# Tuning an antibody Fv against a streptococcal cyclophilin-like domain

The target, a cyclophilin-like domain-containing protein from Streptococcus: MAEQTISKITIQIGREQFRVSLEDNQATRELVALLKEATVTVDVSDYDGFEKVGSLGSPLTSSDQKMATQNGDIVLYNSRQLVLFYGSNTWSYTKIGSVTDKEGWKQALERAGDSLTVSLIL

The starting Fv, heavy and light variable domains: VH: EVQLQQSGPELVKPGASVKVSCKASGYTYTSSYMYWVKQSHGKSLEWIGYIYPDSGYASYNQKFKGKATLTVDKSSSTAFMHLNSLTSEDSAVYYCARRDYDGGGIKDYWGQGTSVTVSS VL: DIVLTQSPASLAVSLGQRATISCKASQSLLLMYRDLLNWYQQKPGQPPKLLIYAGSNLQSAIPARFSGSGSGTDFTLNIHPVQEEDAATYYCQQIYGGKITFGGGTKLEIK

Computed backbone of the complex, before any changes:
């Protein structure tokens, strides 16, 4: 019935919060629906200093397209993996959104080391 | 197109310190950390640690904690490794290295190596 | 700490034959769908050169006679057919868990 109008969410990393401008797609509509019920936590692990990746509890409907990611991009890989970019890659992803504070984001992920838990919040 | 140019060979006495530089030129700062590797003559590669240029955050192999200190100067695109309290066990070739990811795969860059010789 | 064990420590292979080099990790290097293991070649007086990344991906400009296989804890580098220029020392490298470690190396000689 009603179209989803939420265009931003928050990702919390430690004590820092980052606003994310959402893409408008089926995956983000499903993600917002999950966040209306509860905060989602994701345990992410580092991949060679340019992304952190972790599994969502349930898959989202993907609409993959080849894209060149950049620092601040948040994407869905393989319907279930949340990928937090602080470097670049070109691959097939569903874009979830972009962080506004790109410099702070990069520094937070670099300082987090090899793994951390992040919280997605409405 | 990125090139890593390391400082020249060092001949030093036991107990001294040395600072090895690694200057990045060409296209720089795509995302990645710079890491350092030790190779004693005829031996395997040992990683020393890595450093992120943007934050200055460094992480070390426990074996090199207290021996090596990694820093960066962002304005000159230069990474540094400081080795203190040198002994003959520190005689080696030292490399800086980084990997950058892009749409064509990986770009893997290594410096030419810096020879450090500790002799009395 | 993750330990990488390479075998053999050295091998001699006739021109045109197959060289097979093993790398075993003390724990799984699989992160989601990617194995965080690389293969390097090093010739004397030169820095290491990347051959294979993420277990099995051939690096740009590396000849197709090099291949990587395996997953998790057991990895293999194959060189077939071996050419004279392949005489070198080969290292596996892992990058899992915010650490970078190398195997002990395998020296390949052409007999």
């Amino acid at each position: 019935m009603a179209e989803q109008t939420i265009s931003k969410i928050t990702i919390q990393i430690g004590r820092e919060q980052f606003r994310v401008s959402l893409e408008d797609n089926q995956a983000t509509r499903e993600l917002v629906a999950l966040l209306k019920e509860a905060t989602v936590t994701v345990d992410v692990s580092d991949y060679d200093g340019f992304e952190k990746v972790g599994s969502l509890g349930s898959p989202l409907t993907s609409s993959d397209q080849k894209m060149a990611t950049q620092n601040g991009d948040i994407v869905l890989y393989n319907s279930r993996q949340l990928v937090l970019f602080y470097g670049s890659n070109t691959w097939s992803y569903t874009k979830i959104g972009s962080v506004t504070d790109k410099e702070g984001w990069k520094q937070a992920l670099e300082r987090a080391g090899d793994s951390l838990t992040v919280s997605l919040i409405l | 197109e990125v090139q890593l140019q390391q400082s020249g060979p060092e001949l030093v006495k036991p107990g001294a310190s040395v600072k090895v530089s690694c200057k990045a030129s060409g296209y720089t700062y795509t995302s990645s950390y710079m890491y350092w590797v030790k190779q004693s003559h005829g031996k395997s590669l040992e990683w020393i640690g890595y450093i992120y240029p943007d934050s200055g955050y460094a992480s070390y192999n426990q074996k090199f904690k207290g021996k090596a200190t990694l820093t960066v100067d962002k304005s000159s695109s230069t990474a540094f490794m400081h080795l203190n309290s040198l002994t003959s066990e520190d005689s080696a070739v030292y490399y800086c290295a980084r990997r950058d990811y892009d749409g064509g795969g990986i770009k893997d860059y290594w410096g030419q190596g810096t020879s450090v010789t500790v002799s009395s | 700490d993750i330990v990488l064990t390479q075998s053999p420590a050295s091998l001699a292979v006739s021109l045109g034959q197959r060289a097979t080099i093993s790398c075993k990790a003390s724990q799984s290097l699989l992160l989601m769908y990617r194995d965080l293991l690389n293969w390097y070649q090093q010739k004397p007086g030169q820095p290491p050169k990347l051959l294979i990344y993420a277990g099995s991906n051939l690096q740009s400009a590396i000849p197709a006679r090099f291949s990587g296989s395996g997953s998790g804890t057991d990895f293999t580098l194959n060189i077939h057919p071996v050419q004279e220029e392949d005489a070198a020392t080969y290292y596996c490298q892992q990058i899992y868990g915010g650490k970078i470690t190398f195997g002990g190396g395998t020296k390949l000689e052409i007999k």

The site included a stretch from Ser45 to Gly54, rich in acidic and aromatic residues, a helix carrying Lys106, Gln107, Glu110 and Arg111, and nearby strands and loops around Gln81, Tyr86 and Asp114. Binder residues are always labelled heavy or light here, and all others belong to the target. Numbering runs sequentially along each chain and follows no antibody scheme. The structures and binding effects are computed estimates that experiments would have to confirm.

## The loops around Asp48

Round 1 put arginine in place of heavy Tyr33, alanine in place of heavy Ser55, phenylalanine in place of heavy Tyr101 and leucine in place of heavy Asp102. Predicted binding was sharply reduced, and the complex could not be modelled reliably. Both tyrosines had hydrogen-bonded to Asp48, and heavy Ser55 to Glu110, while heavy Asp102 had no steady partner. Phenylalanine and alanine lack the hydroxyls of the residues they replaced, but no single mutation could be blamed.

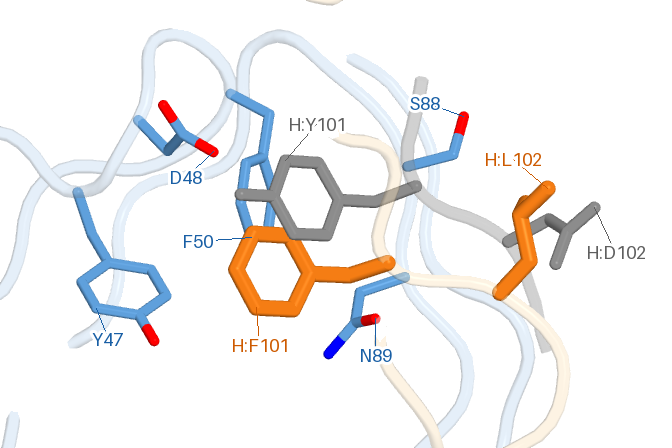
Phenylalanine in place of heavy Tyr101 and leucine in place of heavy Asp102 near Asp48 and Phe50, with old side chains gray, new ones orange and target residues blue. Each close-up shows one of several predicted models, with close polar atoms joined by dashes; the discussion ignores those that don't recur across predictions.

Round 2 tried threonine in place of heavy Gly103 and tyrosine in place of light Leu31, giving a far poorer predicted binder with no dependable pose. The leucine had rested against Ser45, Tyr47 and Val53, and the glycine had grazed Thr90. Extra bulk at either spot may have been hard to accommodate.

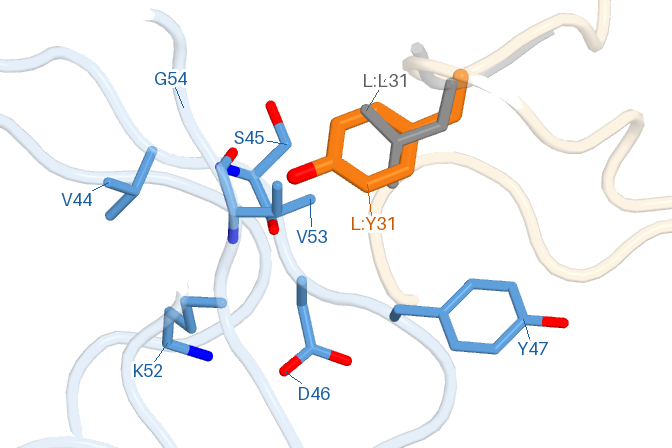
Tyrosine in place of light Leu31 near Ser45, Tyr47 and Val53, with the variant overlaid on the earlier pose.

In round 3, arginine in place of heavy Ser31 and tryptophan in place of heavy Tyr101 made the modelled interaction much weaker. The serine had sat against Gly87, and the tyrosine against Asp48 and Phe50. Both replacements were larger, and tryptophan could not offer Asp48 the same hydroxyl, though the uncertain structure left the cause open.

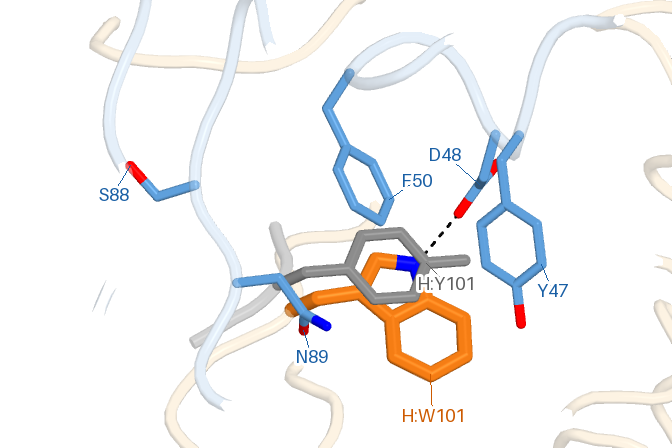
Tryptophan in place of heavy Tyr101 beside Tyr47, Asp48 and Phe50.

## Heavy CDR2, the helix and neighbouring loops

Round 4 tested serine in place of heavy Tyr52 alone, which was expected to hurt badly and left no trustworthy pose. The tyrosine had packed against Gly49, Tyr86 and Glu110 and hydrogen-bonded to Tyr86. Serine kept a hydroxyl, but probably lacked the reach and ring surface to bridge those separate parts of the target.

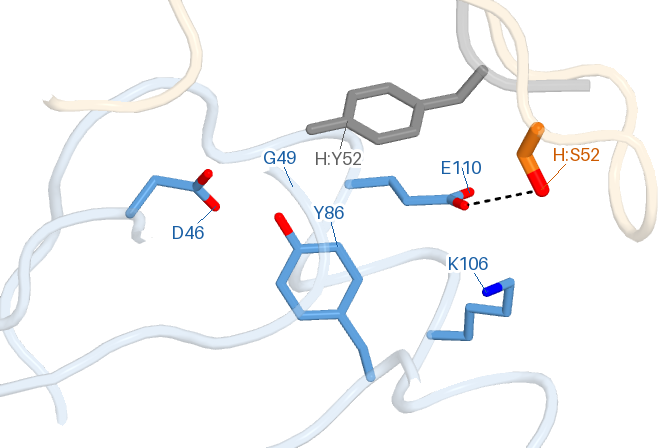
Serine in place of heavy Tyr52 near Gly49, Tyr86 and Glu110.

Round 5 put serine in place of heavy Asp54. Predicted binding was improved, and this became the running best. The aspartate had formed a salt bridge with Lys106 but also lay close to the negative Glu110. Serine still touched Lys106 and carried no charge, so relief from repulsion apparently outweighed the lost bridge.

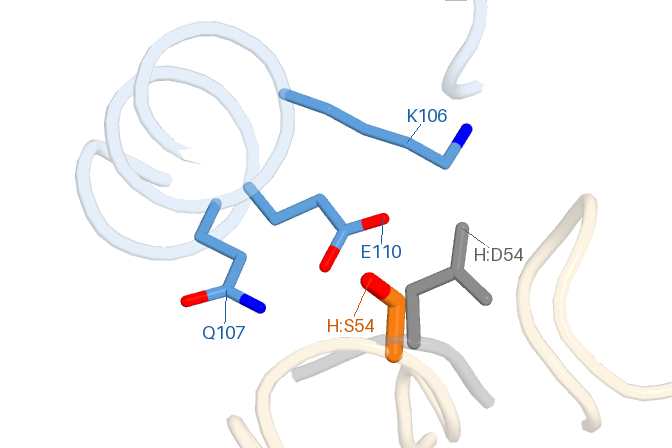
Serine in place of heavy Asp54 beside Lys106, Gln107 and Glu110.

Round 6 combined glutamate in place of heavy Tyr52 with arginine in place of heavy Gly103, and the modelled interaction got far weaker, with no settled placement. Glutamate removed the bridging ring and could have brought negative charge near Glu110. The glycine's backbone had by now been hydrogen-bonding to Thr90, a close approach that arginine might have disturbed.

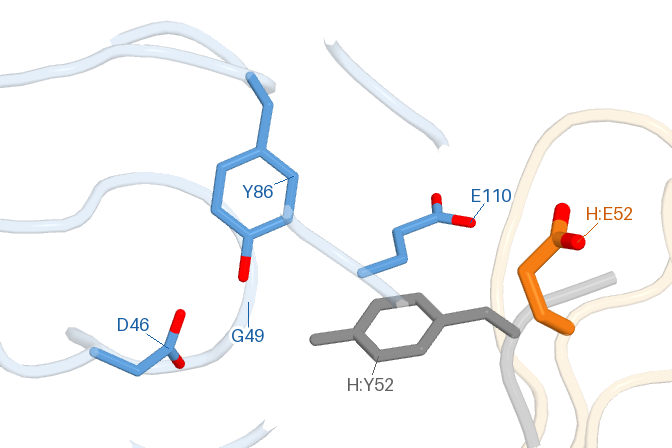
Glutamate in place of heavy Tyr52 near Gly49, Tyr86 and Glu110, with the variant overlaid on the earlier pose.

Asparagine in place of heavy Ser32 and serine in place of light Gly98 gave a better predicted binder in round 7, and both were carried forward. Neither original residue had engaged the target much. Heavy Asn32 hydrogen-bonded to the Asp48 backbone and lay against Gly49, while light Ser98 touched Asp114 and bonded to its backbone. Modest polar side chains seemed to suit these exposed backbone groups, although their contributions could not be separated.

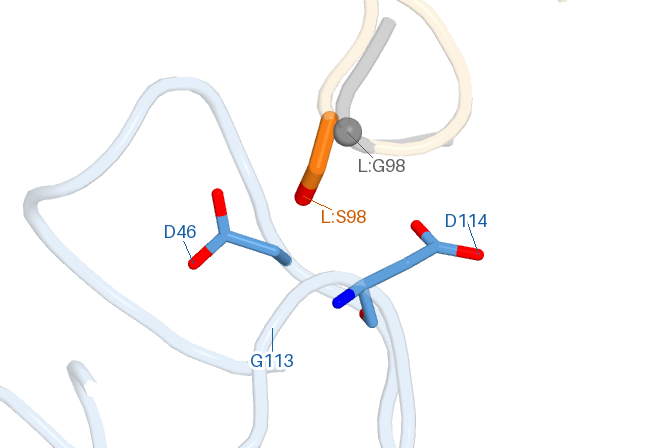
Serine in place of light Gly98 near Gly113 and Asp114.

## Around Tyr47 and Asp48

Round 8 introduced asparagine in place of heavy Tyr33 and phenylalanine in place of light Leu36. Predicted binding was greatly reduced. The shorter asparagine lost the tyrosine's hold on Asp48 and Gly49, and phenylalanine only brushed Tyr47, where leucine had packed. The pose shifted, also costing heavy Asn32 its bond to Asp48 and heavy CDR2 contacts with Lys106 and Glu110.

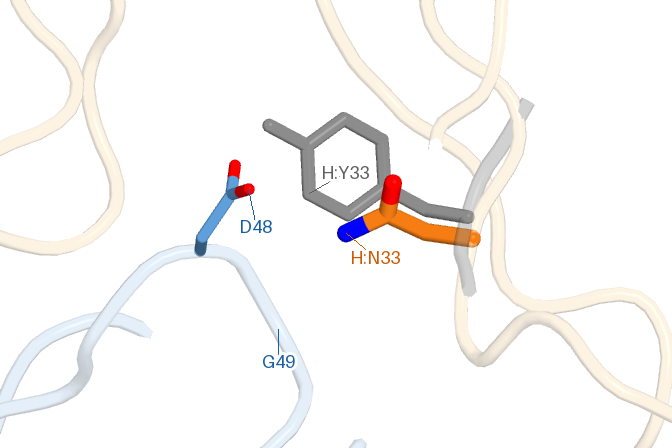
Asparagine in place of heavy Tyr33 near Asp48 and Gly49.

With isoleucine in place of light Leu31, round 9 produced a poorer predicted binder. Leucine had reached Ser45, Tyr47 and Val53, whereas isoleucine kept only Ser45. The two are equally large and similarly hydrophobic, so branching closer to the backbone probably fitted this surface less well.

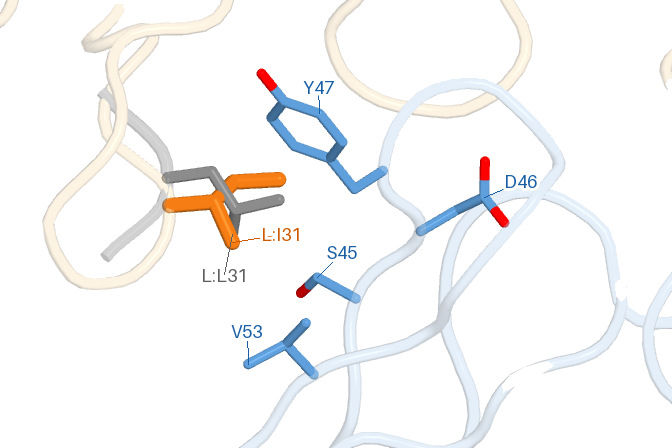
Isoleucine in place of light Leu31 beside Ser45, Tyr47 and Val53.

Round 10 placed glycine in place of heavy Ser54 and aspartate in place of light Ile95, a pair expected to hurt severely. No credible complex emerged. Glycine removed the side chain by Lys106, and aspartate put a negative charge where isoleucine had leaned on Asp48. Repulsion was a plausible cause, but was not tested separately.

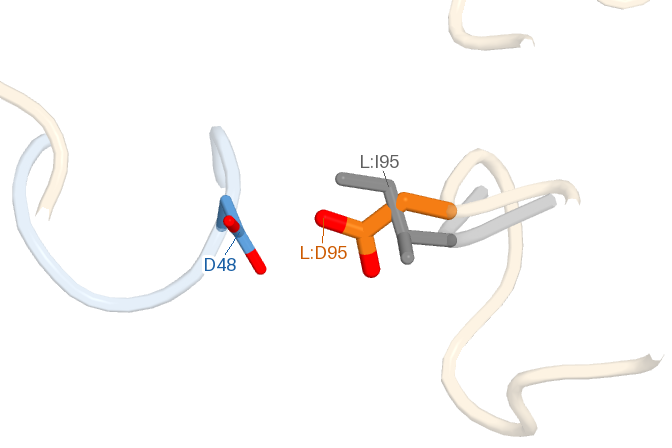
Aspartate in place of light Ile95 near Asp48, with the variant overlaid on the earlier pose.

## Light CDR1 and the CDR3 loops

In round 11, histidine in place of light Tyr33 left the modelled interaction much weaker. The tyrosine had only skimmed Asn78 and Gln81. Histidine packed against Tyr77 and hydrogen-bonded to it, while across the interface heavy Ser55 lost its backbone bond to Glu110. These contacts did not readily explain so large a drop.

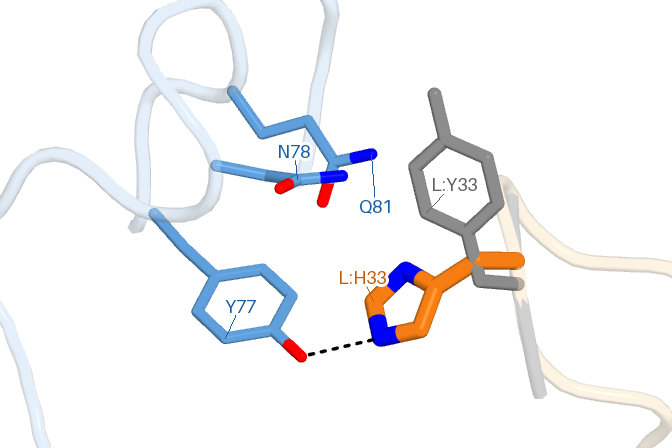
Histidine in place of light Tyr33 near Tyr77, Asn78 and Gln81.

Round 12 tried aspartate in place of heavy Gly104, and predicted binding was reduced. The glycine had lightly touched Asn89, Thr90 and Trp91, but aspartate found no steady partner. Heavy Tyr52 gained a bond to the Gly49 backbone, yet it and heavy Asn32 stopped packing on that residue, and heavy Ser55 left Gln107. Replacing a flexible glycine may have altered how the Fv sat.

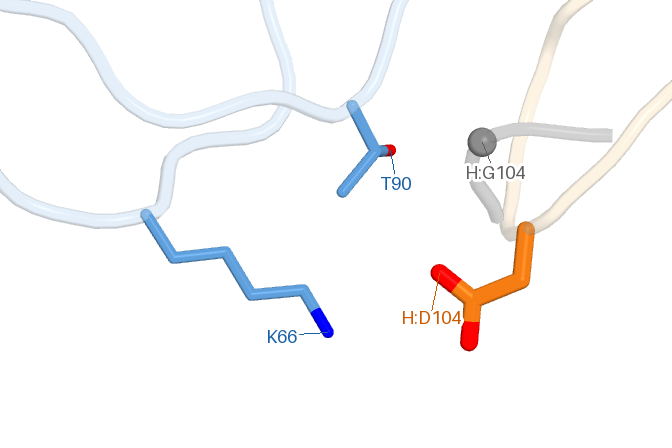
Aspartate in place of heavy Gly104 with Lys66 and Thr90, the old binder overlaid on the new pose.

Round 13 brought serine in place of heavy Thr30, arginine in place of heavy Tyr33, arginine in place of heavy Tyr101 and histidine in place of light Tyr33. The modelled interaction got stronger, and all four entered the running best.

Heavy Arg33 retained the packing on Asp48 and Gly49 and formed salt bridges with Asp46 and Asp48. Heavy Arg101 gave up Asp48 for a salt bridge with Glu51, lying along Phe50, Ser88 and Asn89 and bonding to the Ser88 backbone. Light His33 now bonded to Asn78, while heavy position 30 still made no steady contact. Elsewhere, heavy Ile106 gained Phe50 and light Ser98 lost its bond to the Asp114 backbone.

Long, positive side chains plausibly suited this acidic patch, but no mutation was isolated. Context evidently mattered, since heavy Arg33 had been part of the poor round 1 variant and light His33 had fared badly alone.

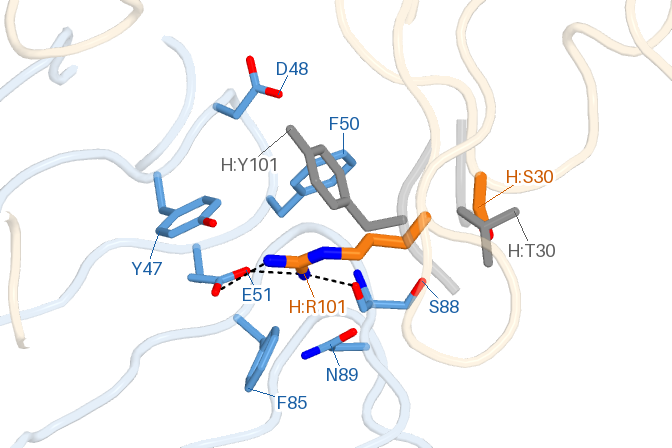
Arginine in place of heavy Tyr101 and serine in place of heavy Thr30, with Asp48, Phe50, Glu51 and Ser88.

Methionine in place of light Leu31 and phenylalanine in place of light Leu36 were expected to hurt in round 14. Methionine traded Ser45 and Val53 for Tyr47, which phenylalanine also touched, as its predecessor had. Heavy Arg101 stopped packing on Ser88 and heavy Ile106 left Phe50, suggesting that repacking around Tyr47 had disturbed heavy CDR3.

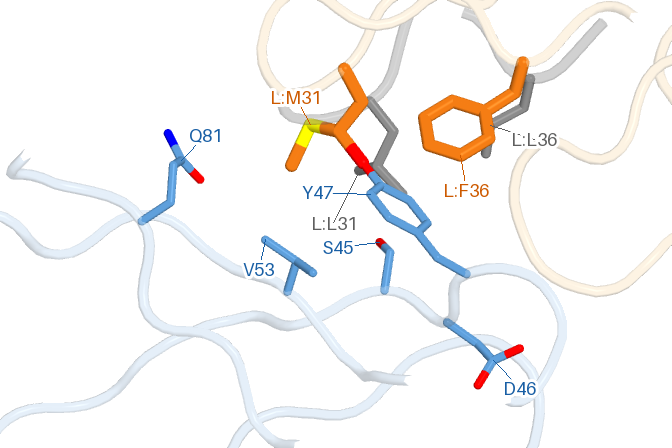
Methionine in place of light Leu31 and phenylalanine in place of light Leu36 around Ser45, Tyr47 and Val53.

Round 15 paired histidine in place of heavy Arg101 with aspartate in place of light Lys99, yielding a much poorer predicted binder. Histidine contacted Tyr47, Asp48 and Phe50 and bonded to Asp48, but lost Glu51, Ser88 and Asn89. The salt bridge from heavy Arg33 to Asp48 also disappeared, as did the contact between heavy Ile106 and Phe50. Light position 99 had no steady partner either way, though both mutations made the binder less positive opposite an acidic site.

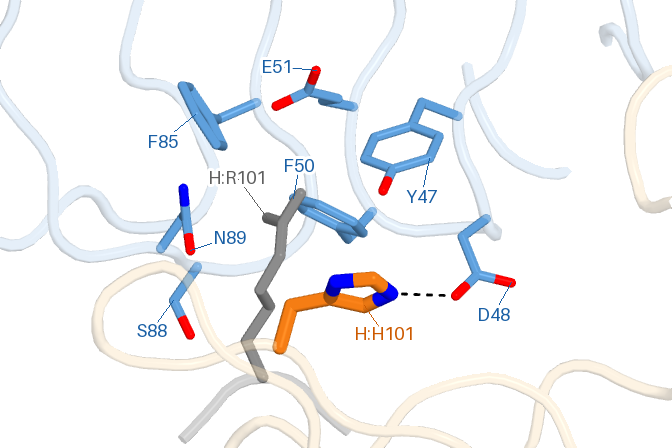
Histidine in place of heavy Arg101 near Asp48, Phe50 and Glu51.

## Across both chains

Round 16 used alanine in place of heavy Arg33, asparagine in place of heavy Ser55, phenylalanine in place of light Leu36 and alanine in place of light Ser98. Predicted binding was strongly reduced, and the Fv adopted a different pose. The mutated positions lost their contacts with the acidic stretch, the helix and Asp114. Heavy Asn55 landed on Gln17, light Phe36 on Ala33 and light Ala98 near Gln4 and Lys36, which probably reflected displacement more than useful new pairings.

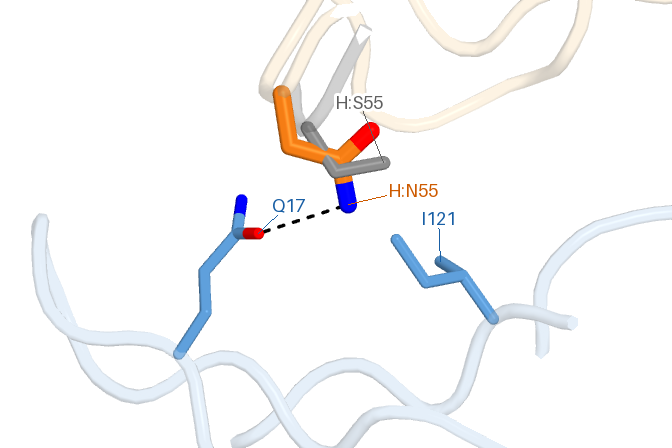
Asparagine in place of heavy Ser55 with Gln17 and Ile121, the old binder overlaid on the new pose.

In round 17, asparagine in place of light Ile95 and histidine in place of light Ser98 made the modelled interaction weaker. Both kept their neighbours and hydrogen-bonded to them, asparagine to Asp48 and histidine to Asp114. However, heavy Arg99 lost its salt bridge to Asp48, heavy Ile106 lost Phe50 and light Leu31 lost Val53. The local bonds apparently did not repay those losses.

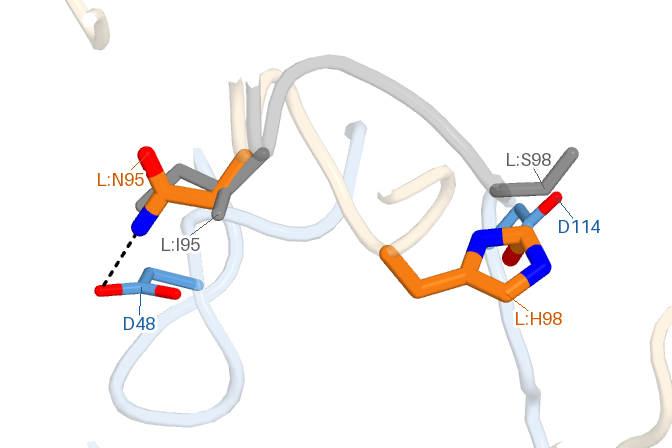
Histidine in place of light Ser98 and asparagine in place of light Ile95 near Asp114 and Asp48, the old binder overlaid on the new pose.

## What the target wants

The round 13 design was the best overall, a far better predicted binder than the start, with a confidently modelled interface. It carried heavy Ser30, Asn32, Arg33, Ser54 and Arg101, plus light His33 and Ser98.

Its sequence: VH: EVQLQQSGPELVKPGASVKVSCKASGYTYSSNRMYWVKQSHGKSLEWIGYIYPSSGYASYNQKFKGKATLTVDKSSSTAFMHLNSLTSEDSAVYYCARRDRDGGGIKDYWGQGTSVTVSS VL: DIVLTQSPASLAVSLGQRATISCKASQSLLLMHRDLLNWYQQKPGQPPKLLIYAGSNLQSAIPARFSGSGSGTDFTLNIHPVQEEDAATYYCQQIYGSKITFGGGTKLEIK

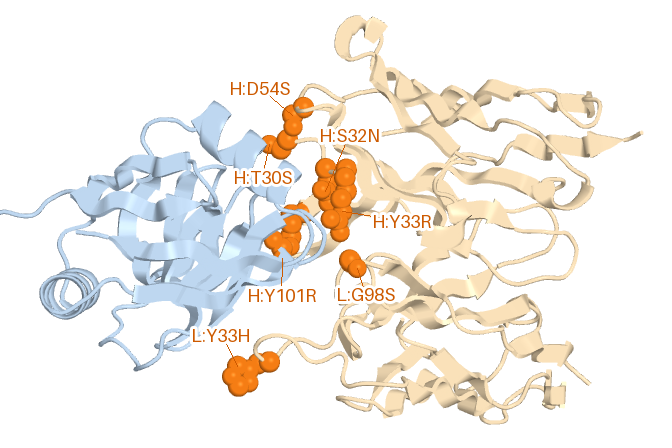
The final complex, with the target pale blue, the binder pale orange and side chains differing from the start as orange spheres.

The predictions favored long, positive side chains facing Asp46, Asp48 and Glu51, supplied by heavy Arg33, Arg99 and Arg101, with heavy Asn32 bonding to the Asp48 backbone. They favored an aromatic heavy Tyr52 spanning Tyr86 and Glu110, and small, neutral serines at heavy 54 and 55 along the helix. On the light chain, the preferred design kept leucines at 31 and 36 against Ser45, Val53 and Tyr47, isoleucine at 95 against Asp48, and serine at 98 beside Asp114.

The predictions argued against negative charge near Glu110 or Asp48, short side chains at heavy 33 or 52, reshaping the light-chain leucines, and replacing the glycines at heavy 103 and 104. Much of that evidence came from combined mutations, so it was firmest for heavy 52, 54 and 104 and light 31, each tested alone. A new hydrogen bond was not enough when established contacts elsewhere were lost.